# Reading a minibinder's interface with a response regulator

The starting design is an 85-residue minibinder that rests its second and third helices, and the loop between them, against a two-component system response regulator from Actinomycetes.

Target sequence: MDDSRHEVRRAGRTVELSPTEYRLLNYLLSHQGHVLSRAQILEAVWQYDFGGDTVVVERFISNLRRKIDQGHAPLLHTVRGVGYTLREQAHK

Starting design: SPPPIELSEEEMEEVVKIVVERLKSREERIKFLRFMLRVASDPGNGAETILALLSHKTGIPIDTNISERKKKRIIEILKELLAQQ

The predicted pose of the binder on its target:
């Protein structure tokens, strides 16, 4: 029995997130509008402050973006060379 | 781009050991192994993400599309290596 899924809503659609995807989304939401570096995300979500390896962050961001933004106005934005941010488009 | 290589269970263990052994201190190895376990334990894409990480660190084009048996094996390998520290 898999009870490790979390539900969130986007534009009237229920989206199921893995526990790690949910923690990632919560971190992004708690800093909504701010650009978070890959190192900040790595430490906050996986409690890892030793290296600068970005692959883990990139894959979970990609999975999260696919689940929450596909077919809709993007909320999860890449700031090239800096990190990621969650924000709404202007007007609505 | 290079064709992906599907690792055997034994090859997965060797690649993990190679990456972990690059870390000189016991503390660093423990931190890294615990981190890898946290990643791998996510039921969505944890195991595939570990393979992608290993591919990046070694330069080997590792195929991340693997059987459920191999996904379980990754977790076993990480736990065994952590216990050996």
């Amino acid at each position: 029995m898999d009870d490790s899924r979390h539900e969130v809503r986007r534009a009237g659609r229920t989206v199921e997130l893995s526990p790690t995807e949910y923690r990632l989304l919560n971190y992004l939401l708690s800093h909504q509008g701010h650009v978070l570096s890959r190192a900040q995300i790595l430490e906050a979500v996986w409690q890892y402050d030793f290296g600068g390896d970005t692959v883990v962050v990139e894959r979970f961001i990609s999975n999260l973006r696919r689940k929450i933004d596909q077919g809709h106005a993007p909320l999860l934005h890449t700031v090239r060379g800096v990190g990621y941010t969650l924000r709404e488009q202007a007007h609505k | 781009s290079p064709p992906p290589i599907e690792l055997s269970e034994e090859e997965m263990e060797e690649v993990v050991k190679i990456v972990v052994e690059r870390l000189k201190s016991r503390e660093e190895r423990i931190k890294f192994l615990r981190f890898m376990l946290r990643v791998a334990s996510d039921p969505g894409n944890g195991a595939e993400t570990i393979l992608a990480l290993l591919s990046h660190k070694t330069g080997i084009p590792i195929d991340t599309n693997i059987s459920e048996r191999k996904k379980k094996r990754i977790i076993e390998i990480l736990k065994e290596l952590l216990a050996q520290q």

On binder helix 2, F35 and V39 cover a hydrophobic patch around target W46 and V56, while E28, F32 and R38 meet target F50, Y48 and W46, respectively. In the binder's loop, D42 hydrogen-bonds to target S18 and T20. On helix 3, binder T49, A52, L53 and H56 face target D53, V55, V56, R59 and F60. All structures and binding outcomes here are computed, so experiments could tell a different story.

## Mutant 1: K57R

Would K57R be a step backward for this binder? No, the prediction is more like standing still. Binder K57, on helix 3, only grazes target D53, whereas arginine forms a salt bridge with it. The new pairing may do little more than repay the cost of shedding water. The starting design is kept.

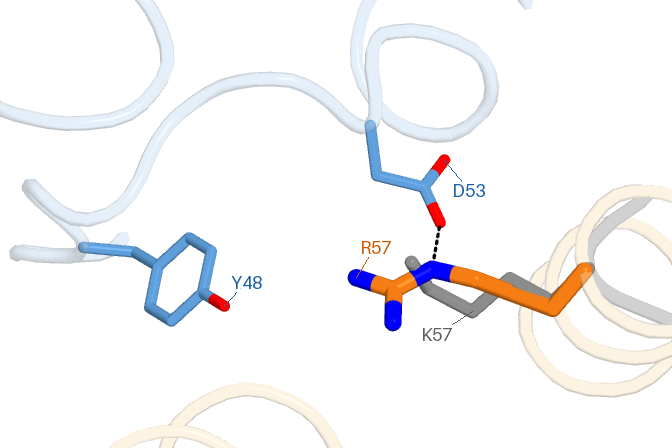
K57R is shown near target Y48 and D53, with the old side chain gray, the new one orange and target residues blue. Here and below, any dashes link polar atoms that lie close in one sampled model; the text follows the consensus of the predictions, so the two can differ.

## Mutant 2: T49R

What does T49R do to binding? It is predicted to weaken binding sharply. Binder T49 nestles against target V56, R59 and F60 and hydrogen-bonds to that arginine. The mutant cannot be placed reliably on the target, plausibly because a long, positive side chain is crowded here and repelled by target R59. Threonine stays.

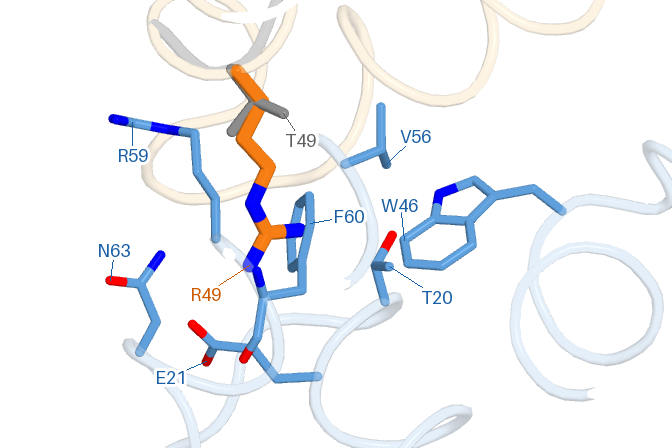
T49R is laid onto the earlier design's pose, among target residues including V56, R59 and F60.

## Mutant 3: K31M+D42E

Would K31M+D42E hurt the binder's grip on the target? Yes, it is expected to weaken binding greatly. Binder K31, on helix 2, only brushes target Y48 and D49, but binder D42 hydrogen-bonds to target S18 and to both the side chain and backbone of target T20. No dependable pose emerges for the mutant. Glutamate may be too long for those bonds, although the two mutations cannot be judged separately. Neither is kept.

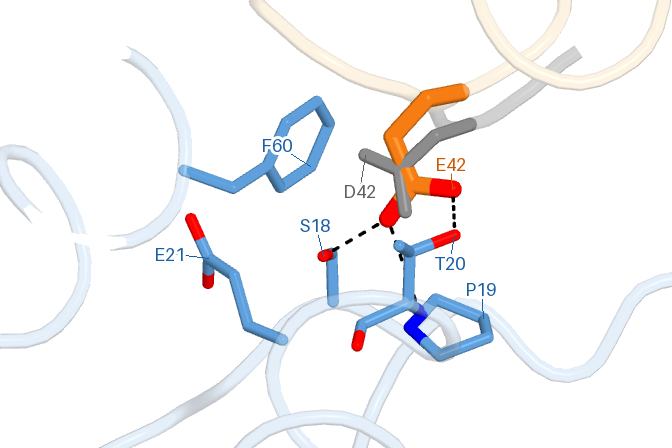
D42E is shown with target S18, P19, T20, E21 and F60.

## Mutant 4: A52Y

Rank A52Y against the best design so far: which binds more strongly? The best design so far does, by prediction, and it stays. Binder A52 touches target R59. Tyrosine also reaches target V55, but the hydrogen bond from binder T49 to target R59 disappears, suggesting that the rigid ring disturbs the fit around the arginine.

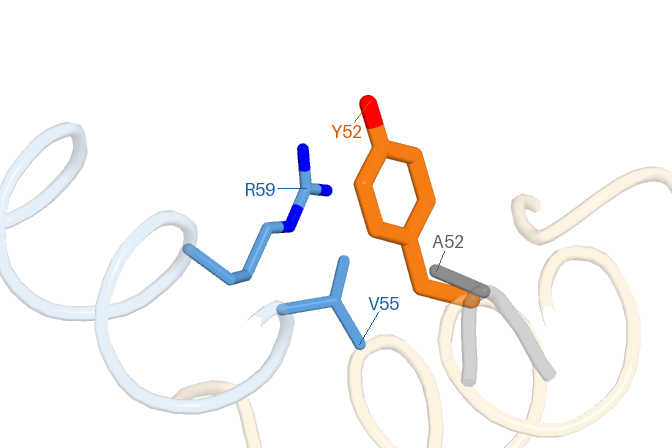
A52Y is shown with target V55 and R59.

## Mutant 5: L53H

Is L53H predicted to bind the target more strongly? No, it appears to bind far more weakly. Binder L53 lies against target D53; histidine keeps that contact, adds a hydrogen bond to it and touches target V56. These gains do not explain the drop, though burying a polar ring beside a hydrophobic patch may be costly. Leucine remains.

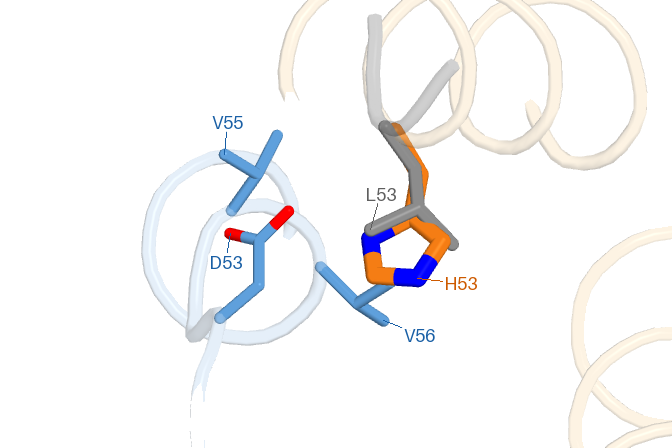
L53H is shown with target D53, V55 and V56.

## Mutant 6: V39I

Would V39I be a step backward? Yes, modelled binding worsens severely. Binder V39 fits against target W46 and V56, and with isoleucine the binder's placement becomes uncertain. Since the mutation adds only a methylene group, the space is probably already full. Valine is retained.

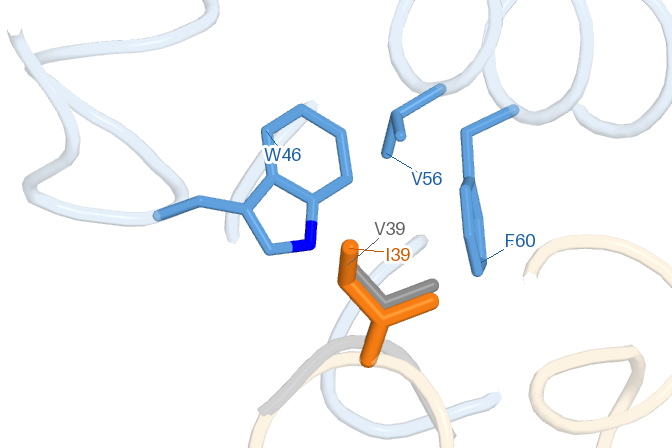
V39I is shown with target W46, V56 and F60.

## Mutant 7: D42L

What does D42L do to binding? It greatly weakens predicted binding. Leucine resembles aspartate in shape, but its side chain cannot hydrogen-bond to target S18 and T20, and the mutant finds no convincing pose. Filling the space at this loop position seems insufficient, and the mutation is dropped.

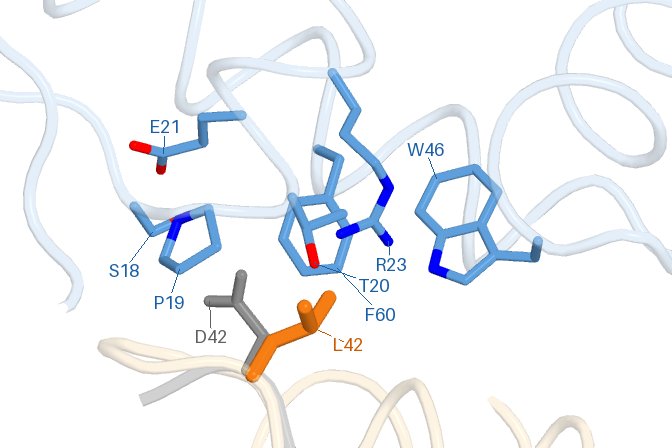
D42L is laid onto the earlier design's pose, near target residues including S18, T20 and F60.

## Mutant 8: E14A

Would E14A hurt the binder's grip? No, it is predicted to improve it. Binder position 14 lies on helix 1, where neither residue makes lasting contact with the target, so contacts offer no explanation. Alanine favors helices and might steady the fold. This mutant becomes the best design so far.

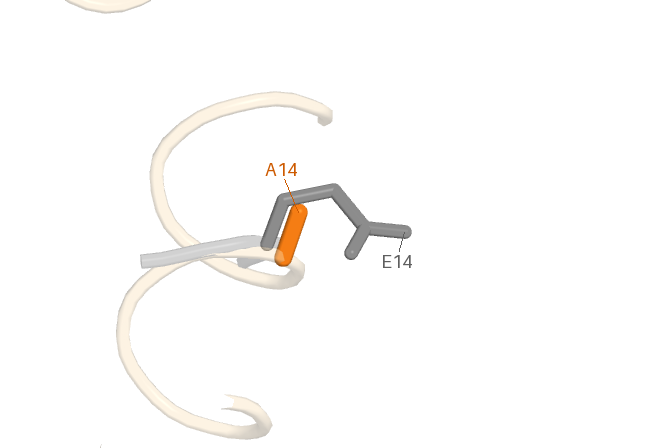
E14A is shown with no target residue close enough to draw.

## Mutant 9: H56W

Rank H56W against the best design so far: which binds more strongly? The E14A design is computed to be much stronger, and it stays. At binder position 56, on helix 3, histidine and tryptophan both lean on target V55. The contacts leave the loss unexplained, though the larger ring may be hard to accommodate.

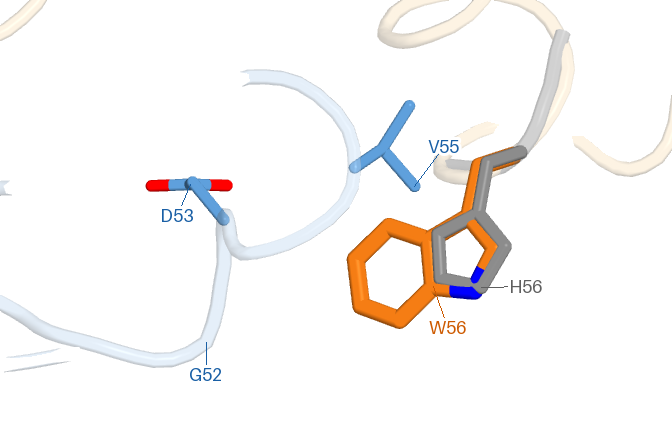
H56W is shown with target G52, D53 and V55.

## Mutant 10: R38Q

Is R38Q predicted to bind more strongly? Yes, it appears to. Binder R38 rests on target W46 and hydrogen-bonds to its backbone and to target Q47. Glutamine preserves the contacts with target W46 and trades the bond to target Q47 for one to target R23. A neutral amide may suit the neighborhood of that arginine better than another positive charge. R38Q is carried forward with E14A.

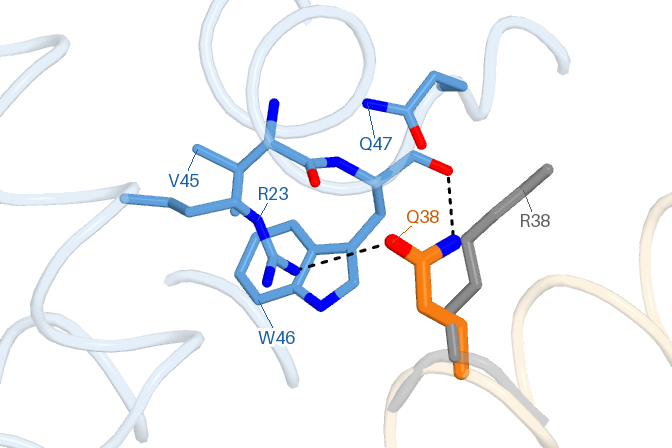
R38Q is shown with target R23, V45, W46 and Q47.

## Mutant 11: D42G

Would D42G be a step backward? Yes, a large one in predicted binding. Glycine has no side chain to bond with target S18 and T20 or to cover target F60, and it may also loosen the binder's loop. The mutant has no trustworthy placement and is set aside.

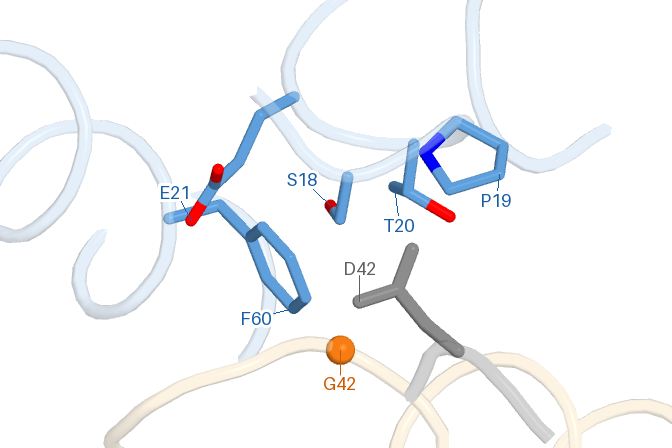
D42G is shown with target S18, P19, T20, E21 and F60.

## Mutant 12: K31Q+F35L

What does K31Q+F35L do to binding? It is expected to weaken binding drastically. In the best design so far, binder K31 forms a salt bridge with target D49 and touches target F50; glutamine meets only target Y48. Leucine at binder position 35 keeps target W46 and Y48 and gains F50, but loses target L42, D53 and V56.

Binder E28 and Q38 also let go of target F50 and W46, respectively, while the loop gains contacts with target S18 and N63. This suggests that the binder shifts, though neither mutation can be blamed alone. Both are discarded.

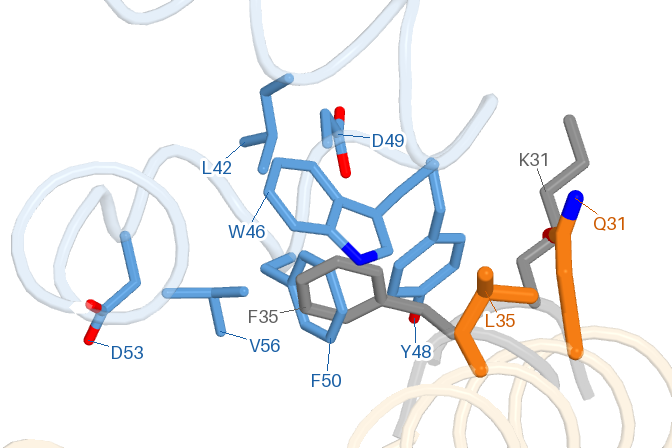
K31Q+F35L is shown with target L42, W46, Y48, D49, F50, D53 and V56.

## Mutant 13: T49I+A52E

Would T49I+A52E hurt the binder's grip? No, the predicted grip improves. Isoleucine at binder position 49 meets target V56, R59 and F60, as threonine does, but offers more nonpolar surface. Glutamate at binder position 52 adds a salt bridge to alanine's contact with target R59 and reaches target V55.

Elsewhere, binder N45 gains a hydrogen bond to target N63, binder K31 and L53 pick up target Y48 and V55, and binder F35 leaves target D53. Either mutation, or both, could account for the gain, and both enter the best design so far.

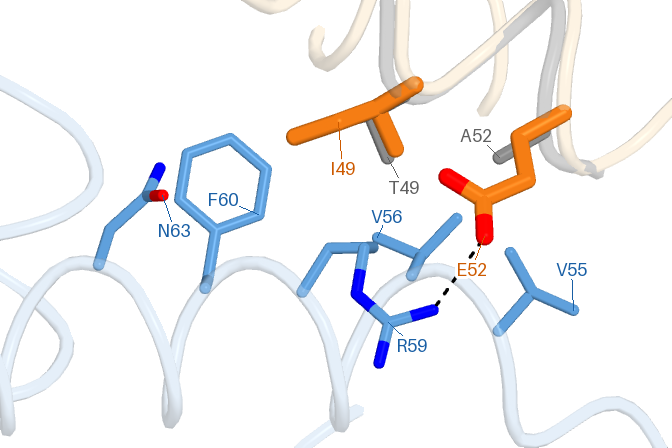
T49I+A52E is shown with target V55, V56, R59, F60 and N63.

## Mutant 14: D42S

Rank D42S against the best design so far: which binds more strongly? The design with aspartate does, by a wide predicted margin, and it stays. Serine still touches target F60 but makes none of the hydrogen bonds to target S18 and T20. Binder K31 and L53 also lose target Y48 and V55. Polarity alone seems inadequate without aspartate's reach and charge.

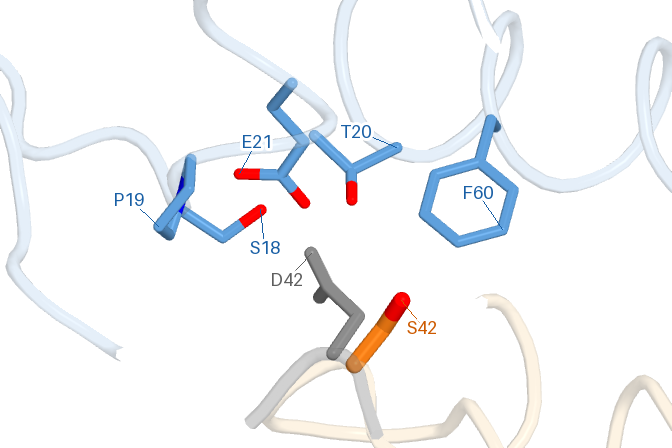
D42S is shown with target S18, P19, T20, E21 and F60.

## Mutant 15: I66M

Is I66M predicted to bind more strongly? No, it appears comparable. Binder position 66 sits in a loop where neither isoleucine nor methionine consistently touches the target, which probably makes this hydrophobic swap easy to absorb. It is not carried forward.

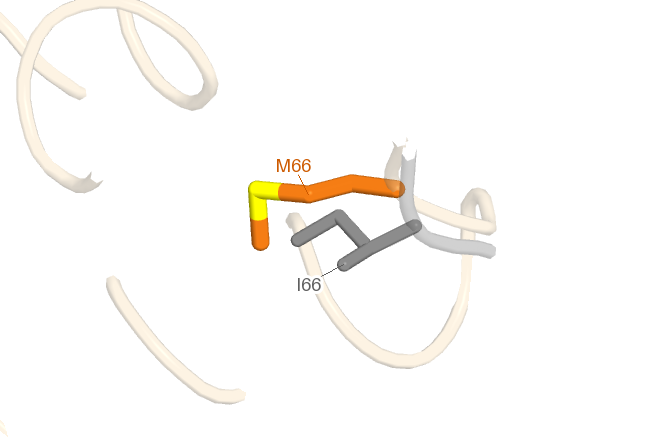
I66M is shown with no target residue near enough to draw.

## Mutant 16: F32L+F35M

Would F32L+F35M be a step backward? No, computed binding holds about steady. Leucine at binder position 32 keeps the contact with target Y48, and methionine at 35 holds target W46 and Y48 while giving up target L42 and V56.

Binder Q38 switches its hydrogen bond from the target W46 backbone to target R23, binder V39 gains target F60, binder L53 loses target V55, and binder D42 nears the like-charged target E21. Gains and losses may roughly cancel, and the pair is not adopted.

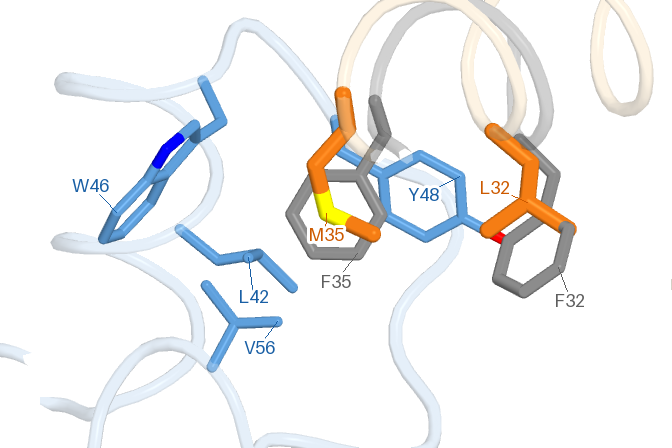
F32L+F35M is shown with target L42, W46, Y48 and V56.

## What this target wants from a binder

The best design overall is mutant 13, carrying E14A+R38Q+T49I+A52E. It is predicted to bind far better than the start, with a confidently modelled interface.

Final design: SPPPIELSEEEMEAVVKIVVERLKSREERIKFLRFMLQVASDPGNGAEIILELLSHKTGIPIDTNISERKKKRIIEILKELLAQQ

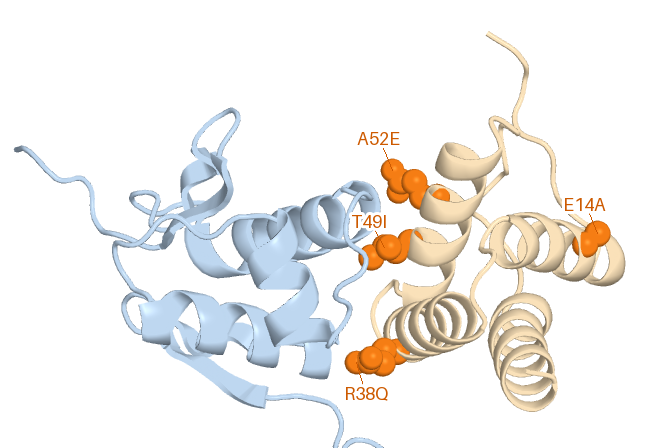
The final complex shows the target in pale blue and the binder in pale orange, with the side chains of E14A, R38Q, T49I and A52E as orange spheres.

The predictions favor aspartate at binder position 42, bonding with target S18 and T20 at the start of a helix. On binder helix 2, they favor valine at 39 and hydrophobic side chains at 32 and 35 over target W46, Y48 and V56. Those two need not be aromatic, as leucine at 32 with methionine at 35 fares similarly. Glutamine is preferred to arginine at binder position 38, and alanine to glutamate at 14, away from the interface.

On binder helix 3, the predictions favor isoleucine at 49 together with glutamate at 52, combining hydrophobic packing on target V56 and F60 with a salt bridge to target R59. In the binder, they argue against replacing D42, combining K31Q+F35L, or introducing isoleucine at 39, arginine at 49, histidine at 53 or large rings at 52 and 56. Matching size and chemistry to each site appears to matter more than adding contacts.